Nanobody design against an RNA-directed DNA polymerase from Papilionoidea

The starting design is a 122-residue nanobody that sits against an arginine-rich helical stretch and the following loop of an RNA-directed DNA polymerase from Papilionoidea. The target sequence may cover just one domain of the protein. All structures and binding outcomes here are computed, not measured.

Target sequence: MAETPADFPVDVDLIASATKRDRTLSRVSHYVLSGWPDRVTDSELRPYWLHRSELSFHEECILFGCRVVVPPSLREPCLGALHKTHAGVVQTNALARSYVWWPQLNHDI

Starting design: QVQLQESGGGLVQAGGSLRLSCAVSGSVGSIDIMGWYRQAPGKQREFVASIDSGGNTAYRDSVKGRFTISRDNAKNTVYLQMNSLKPEDTAVYYCNALGPPEDDSRLMDDYWGQGTQVTVSS

Computed backbone of the complex, before any changes:
Amino acid sequence: MAETPADFPVDVDLIASATKRDRTLSRVSHYVLSGWPDRVTDSELRPYWLHRSELSFHEECILFGCRVVVPPSLREPCLGALHKTHAGVVQTNALARSYVWWPQLNHDI
Amino acid sequence: QVQLQESGGGLVQAGGSLRLSCAVSGSVGSIDIMGWYRQAPGKQREFVASIDSGGNTAYRDSVKGRFTISRDNAKNTVYLQMNSLKPEDTAVYYCNALGPPEDDSRLMDDYWGQGTQVTVSS
Repeated sequence: MAETPADFPVDVDLIASATKRDRTLSRVSHYVLSGWPDRVTDSELRPYWLHRSELSFHEECILFGCRVVVPPSLREPCLGALHKTHAGVVQTNALARSYVWWPQLNHDI
Repeated sequence: QVQLQESGGGLVQAGGSLRLSCAVSGSVGSIDIMGWYRQAPGKQREFVASIDSGGNTAYRDSVKGRFTISRDNAKNTVYLQMNSLKPEDTAVYYCNALGPPEDDSRLMDDYWGQGTQVTVSS
């Protein structure tokens, strides 16, 4: 992956290692790199499969467009770091939507 | 410990067929995705085919219609039926499995076999 912005909320190396080990995201990585089946039957994969044309894999991270897909274990720290550097809920939401993605991101903010 | 054992490789004439098998043994939880990769000398390892526990498959474009992947979930075994073989299919074929380690079902490990040689002569 190209250098992340200086204000990125979580260490990219942590995202990469957590992605590799996460049950859902390891399967997503596999499909992004290898090709998606015509359908998926696991509901955890469904949001990623629906967006499969927007997913890519770069330097051991999954990207949704230009946004980094954050594994579940790092989502809460990610939101905390964004809030710590930017005081308002509106500012935190705008930054999150600019740099990171996961299913239900808007509900978790 | 988890072990993947490939079998069924060998030497075959162009147009011929081979069936590869790979059995997963040891202390492993449910295997989510099983698949085959191959590597020819001087080339990077490349994806061939995969199959999930529900039977959903994906294939490299160059093998579609010639290769068929299948799995027996009860035996934790994956098969690759290779028909209409071409010299370009010559490679070491590696079995791959993606599934949780025995001691933590929240995690996923990537398991690899030692490889089996497939040689297609013209």

Numbering is sequential along each chain, with no antibody scheme, and residues belong to the binder unless marked as the target's. In CDR1, Asp32 forms a salt bridge with target Arg23 and rests against target Arg27, while Ile33 lies across target Arg27, His30 and Tyr31. Framework Tyr37 hydrogen-bonds to target Ser34, which Phe47 also touches. Asn56 in CDR2 meets the target loop at Pro37 and Arg39, and Leu98, Leu107 and Met108 in CDR3 lie along the target between Arg21 and Arg27.

Trial 1 changes Leu98 to Ile and Leu107 to Phe. Leu98 touches target Ser26 and Arg27, and Leu107 touches target Arg21. The result is predicted to be a far looser binder than the start and is set aside. It cannot be placed reliably on the target, so no contacts explain the loss or single out either mutation.

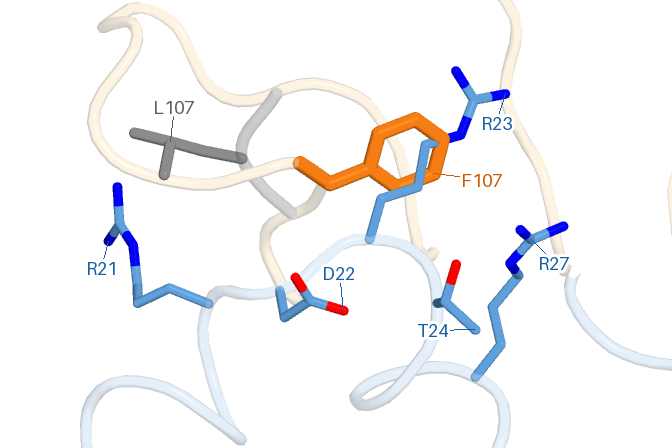
Leu107 to Phe, overlaid on the earlier pose near target Arg21, Asp22 and Arg23, with the old side chain gray, the new one orange and target residues blue. These views use one predicted model apiece and draw its polar contacts as dashes; the description keeps to bonds found in a majority of the models.

Trial 2 changes Met108 to Tyr. The methionine contacts target Arg21, Asp22, Arg23 and Ser26, and shares a backbone hydrogen bond with that Arg21. Compared with the start, predicted binding is better, and this becomes the best design so far. Tyr108 keeps only the packing against target Arg23 and Ser26. Its flat ring may suit that surface better than a flexible chain, though the contacts alone do not explain the gain.

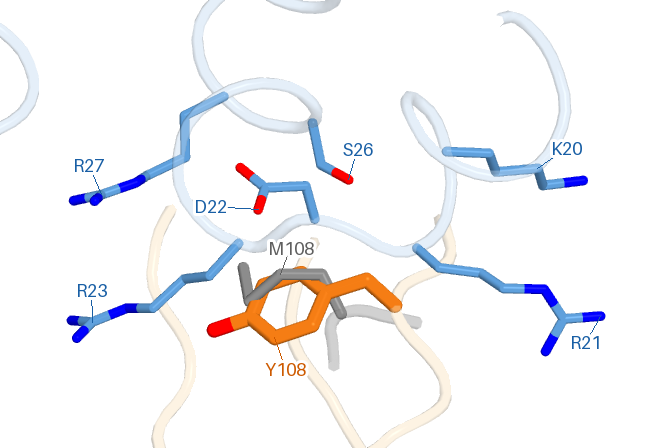
Met108 to Tyr, beside target Arg21, Asp22, Arg23 and Ser26.

Trial 3 changes Asn56 to Gly and Tyr108 back to Met. Asn56 touches target Pro37 and Arg39 and now hydrogen-bonds to target Thr41, while Tyr108 lies on target Arg23 and Ser26. With this pair, the target is expected to be held far more weakly, and neither mutation is kept. Both positions lose steady contact, although Ala58 reaches target Pro37 and Asn96 hydrogen-bonds to target His30. Releasing two separate patches at once probably accounts for the drop.

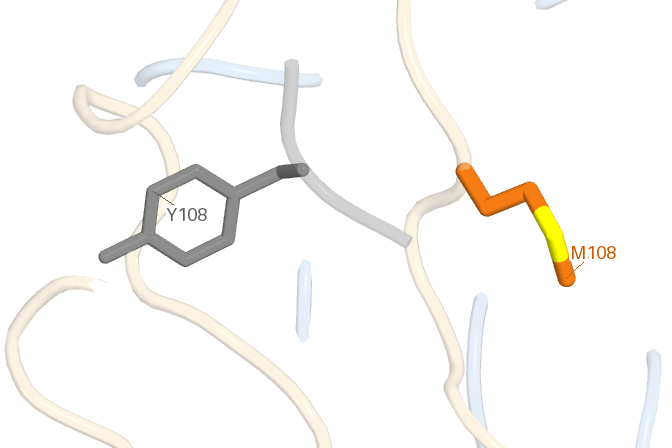
Tyr108 to Met, with the old binder overlaid on the new pose and no target residue close enough to draw.

Trial 4 changes Asn56 to Leu, replacing the amide that meets target Pro37, Arg39 and Thr41. This is predicted to make the binder less potent, so Asn56 stays. Leu56 touches only target Pro37. Its side chain cannot hydrogen-bond, and its hydrophobic bulk may sit poorly beside the polar residues of the loop.

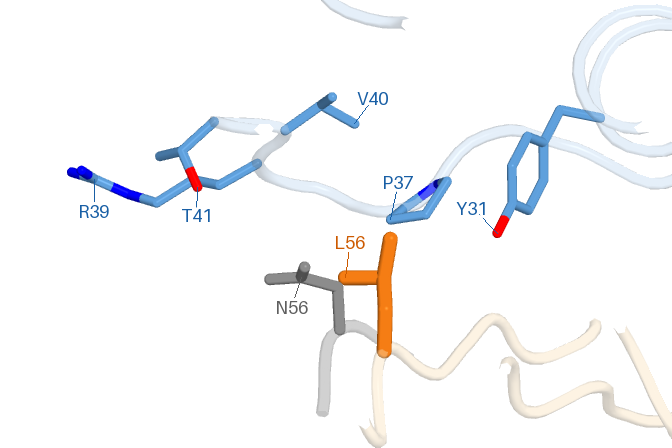
Asn56 to Leu, beside target Pro37, Arg39 and Thr41.

Trial 5 changes Asn56 to Ala, at the same loop contact, and Asn96, which grazes target His30, to Gln. The resulting binder is modelled as about as tight as the best design so far and is not adopted. Gln96 still only grazes target His30, and Ala56 touches just target Pro37. Alanine gives up the same contacts as leucine, which suggests that leucine's bulk matters, unless Gln96 is compensating here.

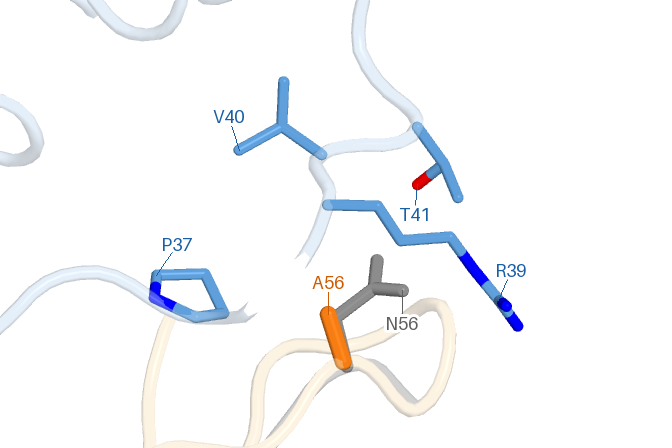
Asn56 to Ala, beside target Pro37, Arg39, Val40 and Thr41.

Trial 6 changes Leu98 to Met and Tyr108 to Ile. Leu98 rests on target Arg27, and Tyr108 on target Arg23 and Ser26. Against the best design so far, computed binding is worse, and both are dropped. Met98 touches target Ser26 and Arg27, while Ile108 retains only target Ser26. Ala58 and Pro101 pick up target Pro37 and Arg21, respectively. Losing the ring against target Arg23 may contribute, but the two effects cannot be separated.

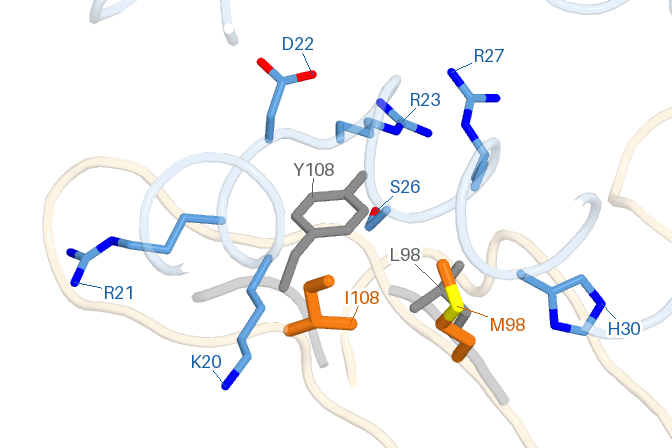
Tyr108 to Ile and Leu98 to Met, near target Arg21, Arg23, Ser26 and Arg27.

Trial 7 changes Asn96 to Tyr and Leu98 to Phe. The old residues brush target His30 and rest on target Arg27, respectively. Should both be adopted, the predicted hold on the target would weaken, so they are left out. Tyr96 packs against and hydrogen-bonds to target His30, and Phe98 contacts target Ser26 and Arg27. These added contacts do not explain the loss, though two large rings might crowd the helix.

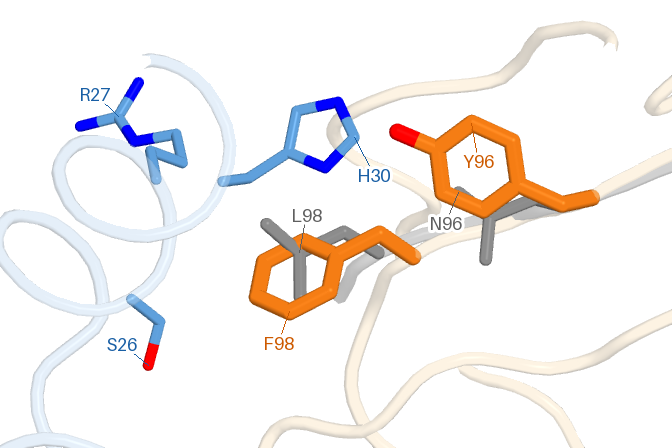
Leu98 to Phe and Asn96 to Tyr, facing target Ser26, Arg27 and His30.

Trial 8 changes Asp52 to Asn and Gly54 to Leu. Asp52 skims target Tyr31, and Gly54 has no lasting contact. The pair is predicted to render the binder far less potent and is discarded. No dependable pose emerges. Removing a charge or replacing a flexible glycine could disturb CDR2, but that is conjecture.

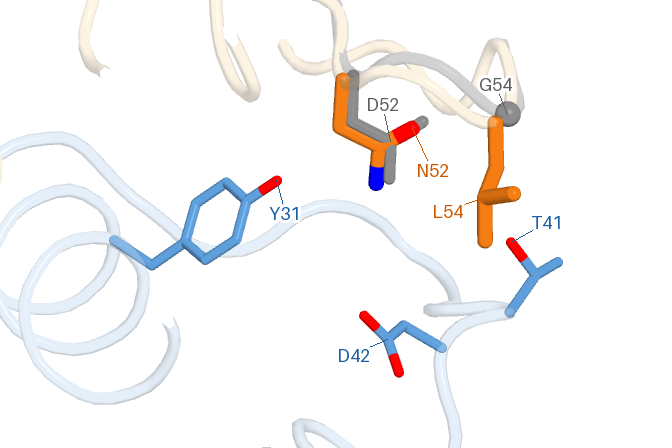
Asp52 to Asn and Gly54 to Leu, overlaid on the earlier pose near target Tyr31, Thr41 and Asp42.

Trial 9 changes Leu98, which lies against target Arg27, to Val. The result is a far looser binder in the model, and Leu98 stays. Val98 touches target His30 instead. Valine is shorter and branches close to the backbone, so it probably cannot reach the hydrocarbon stem of the arginine.

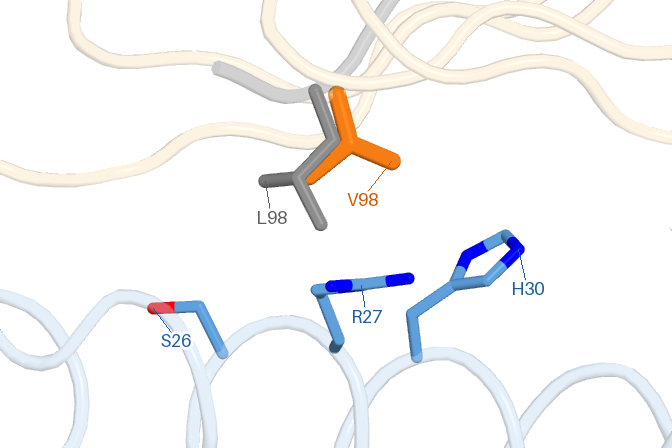
Leu98 to Val, facing target Ser26, Arg27 and His30.

Trial 10 changes Thr57 to Ala and Pro100 to Val. Thr57 lightly contacts target Pro37 and Asp38, and Pro100 has no stable partner. The variant's predicted binding is better, and it becomes the best design so far, carrying both mutations alongside Tyr108. Contacts at the two positions are unchanged, but Tyr37 regains its starting hydrogen bond to target Ser34 and Ala58 settles on target Pro37. The benefit may come indirectly through loop shape, and neither mutation can be credited alone.

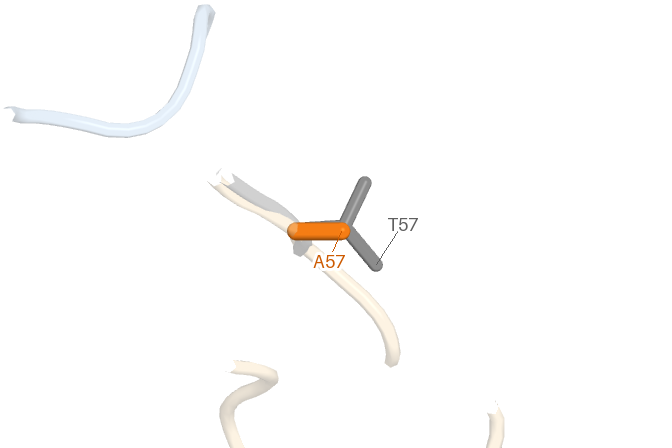
Thr57 to Ala, with no target residue close enough to draw.

Trial 11 changes Asp32 to Glu and Leu98 to Lys. Asp32 pairs with target Arg23 and touches target Arg27, while Leu98 now contacts target Ser26 and Arg27. With these mutations, the target is expected to be held more weakly, and they are not kept. The pose shifts: Glu32 forms salt bridges with both arginines, Lys98 only brushes target His30, and contacts with target Tyr31, Ser34 and Arg39 are lost. A positive lysine plausibly fits badly beside target Arg27.

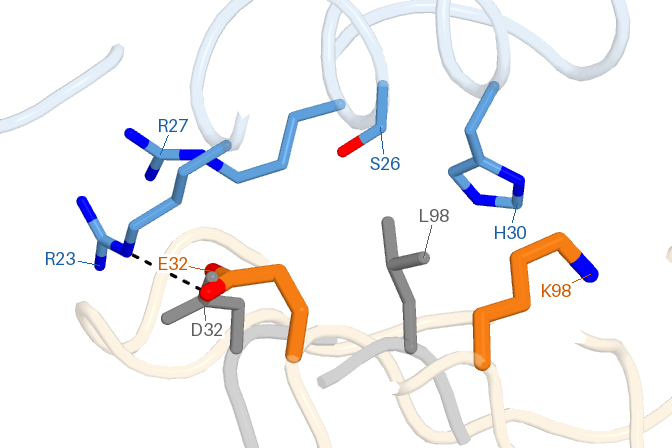
Asp32 to Glu and Leu98 to Lys, near target Arg23, Ser26, Arg27 and His30.

Trial 12 changes Arg106, which has no consistent target contact, to Asn. This is predicted to leave the binder about equally potent, and Arg106 stays. Asn106 just reaches target Arg21, so the position seems too peripheral for its charge to matter much.

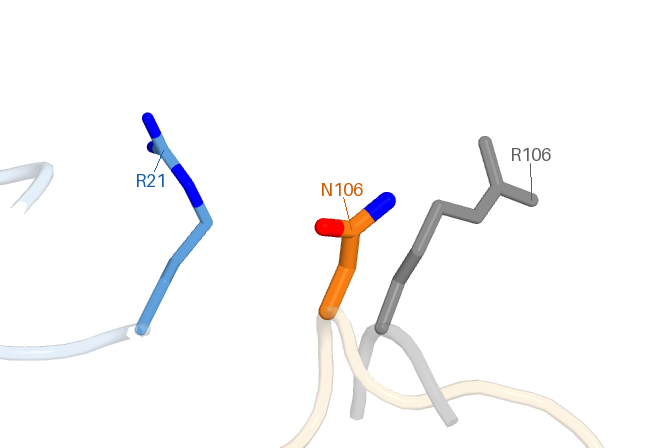
Arg106 to Asn, near target Arg21.

Trial 13 changes only Asp32, the partner of target Arg23 and Arg27, to Glu. The resulting binder is computed to be about as tight as the best design so far and is not adopted. Glu32 preserves the salt bridge to target Arg23 and touches both arginines. Leu107 and Tyr108 gain contacts around target Lys20 and Arg21, while Tyr37 loses its hydrogen bond. Either acid appears to serve, which points to Lys98 as the likely liability in trial 11.

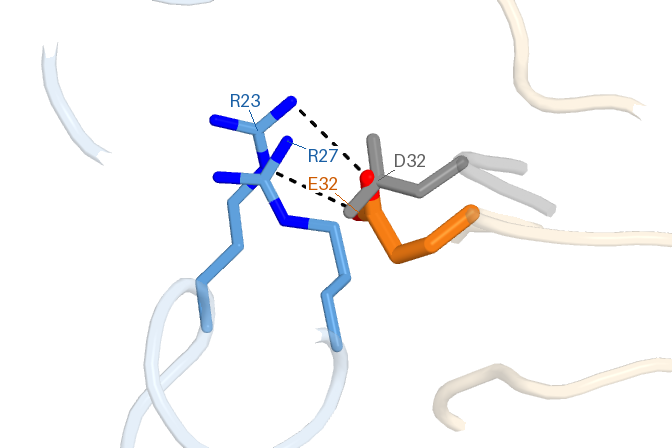
Asp32 to Glu, beside target Arg23 and Arg27.

Trial 14 changes Asp32 to Leu, at the same two arginines, and Ala57, which skims target Pro37 and Asp38, to Leu. Predicted binding is roughly equivalent, and the best design so far stands. Leu57 remains marginal, and Leu32 packs against both arginines. Ile33, Asn56 and Leu98 lose some packing, but Asp52 gains a salt bridge to target Arg27 and a hydrogen bond to target Tyr31. These gains may offset the missing charge at position 32.

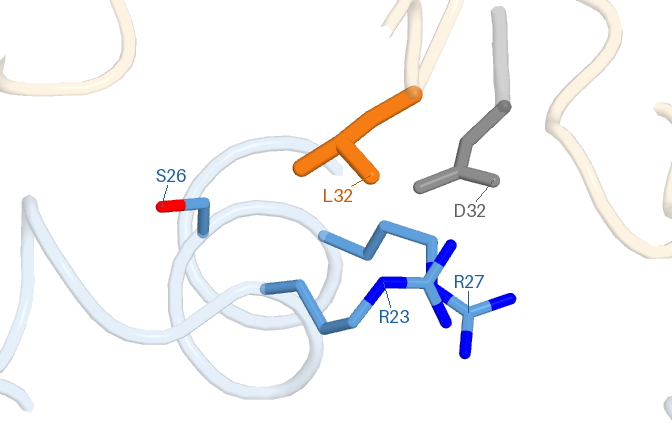
Asp32 to Leu, beside target Arg23, Ser26 and Arg27.

Trial 15 changes Asp32 to Trp and Ala58 to Tyr. Asp32 engages target Arg23 and Arg27, and Ala58 sits on target Pro37. Were both adopted, the modelled hold on the target would be far weaker, so neither is. Trp32 touches only target Arg23, while Tyr58 contacts target Pro37 and Val40 and hydrogen-bonds to the backbone of target Asp42. The binder shifts, taking Ile33 off target His30 and Phe47 off target Ser34. Either large ring could be forcing the move.

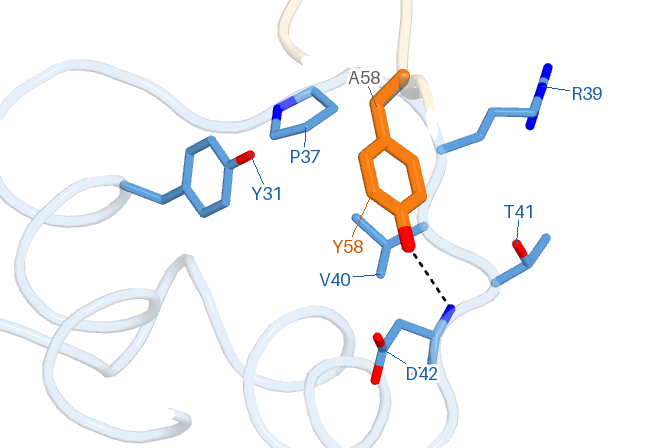
Ala58 to Tyr, with the old binder overlaid on the new pose near target Pro37, Val40 and Asp42.

Trial 16 changes Asp32 to Asn, placing an amide where the acid meets target Arg23 and Arg27. This is predicted to make the binder less potent, and Asp32 stays. Asn32 still touches target Arg27 and hydrogen-bonds to target Ser26 and the backbone of target Arg23. Other contacts rearrange much as with Leu32. The difference may be that asparagine offers target Arg23 neither an acid's salt bridge nor leucine's packing.

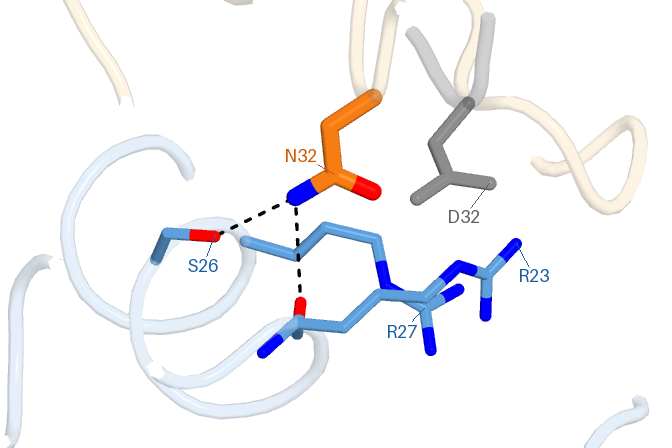
Asp32 to Asn, beside target Arg23, Ser26 and Arg27.

Trial 17 changes Ile33, which spans target Arg27, His30 and Tyr31, to Glu. The result is predicted to bind about as tightly as the best design so far and is not carried forward. Glu33 forms a salt bridge with target Arg27 and a hydrogen bond with target Tyr31. The pose shifts, with Tyr37 moving to target His30 and Phe47 leaving target Ser34. The new polar bonds seem to balance the lost packing.

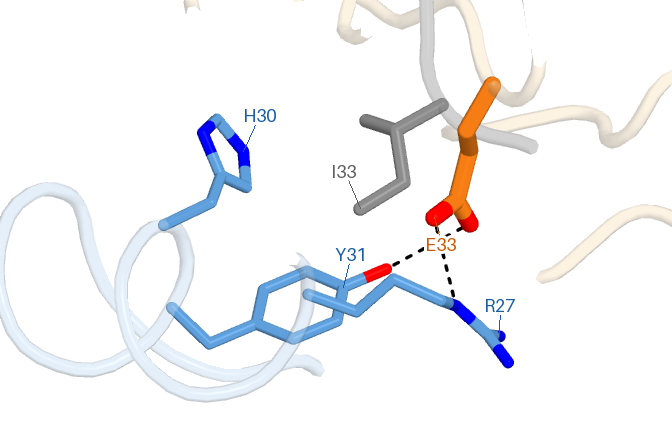
Ile33 to Glu, facing target Arg27, His30 and Tyr31.

Trial 18 changes Leu98 to Val, this time with Ala57 and Val100 present and the leucine touching target Ser26 and Arg27. Computed binding is far worse than for the best design so far, and the mutation is dropped. Val98 makes no persistent contact, although Leu107 gains one with target Arg21. Valine again appears too short for this site.

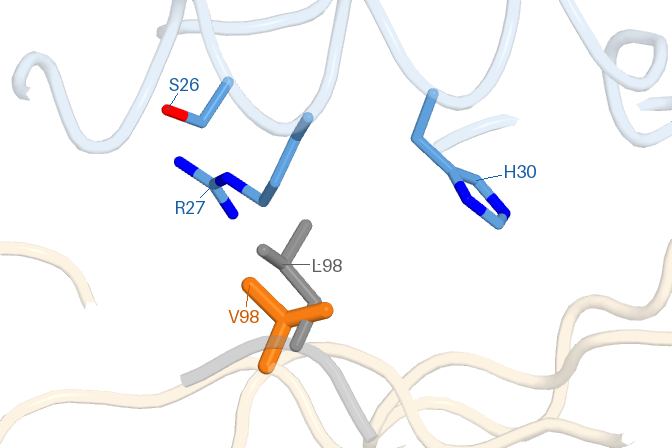
Leu98 to Val, near target Ser26, Arg27 and His30.

The best design overall comes from trial 10 and carries Met108 to Tyr, Thr57 to Ala and Pro100 to Val. It is predicted to bind far better than the start, with moderate confidence in the modelled interface.

Final design: QVQLQESGGGLVQAGGSLRLSCAVSGSVGSIDIMGWYRQAPGKQREFVASIDSGGNAAYRDSVKGRFTISRDNAKNTVYLQMNSLKPEDTAVYYCNALGVPEDDSRLYDDYWGQGTQVTVSS

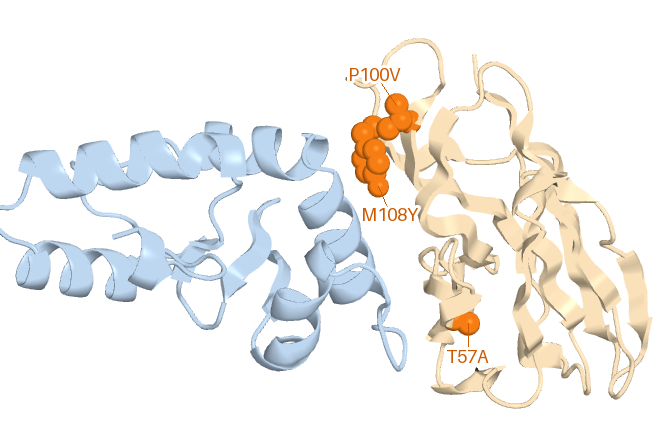
The whole final complex, with the target pale blue, the binder pale orange and side chains that differ from the start as orange spheres.

The predictions favor a binder that covers the target helix from Arg23 to Ser34 and reaches the loop around target Pro37. The clearest preference is for leucine at position 98, against target Ser26 and Arg27. Valine is far worse in two backgrounds, and every paired change involving this position also loses ground. Position 108 favors tyrosine over methionine against target Arg23 and Ser26. Position 32 accepts either acid opposite target Arg23, and leucine is tolerated in one pairing. Position 33 can meet target Arg27 and Tyr31 with either isoleucine's packing or glutamate's polar bonds.

Tyr37 and Phe47 meet target Ser34 in the favored pose, though neither is varied. At the target loop, the predictions favor compact residues: Asn, or possibly Ala, at 56 and Ala at 58. Ala57 and Val100 are supported only as a pair. Changes to avoid are a short or positively charged side chain at 98, asparagine at 32, leucine at 56, Asn52 together with Leu54, and paired aromatic rings at 96 and 98 or at 32 and 58, where predicted binding weakens despite new contacts.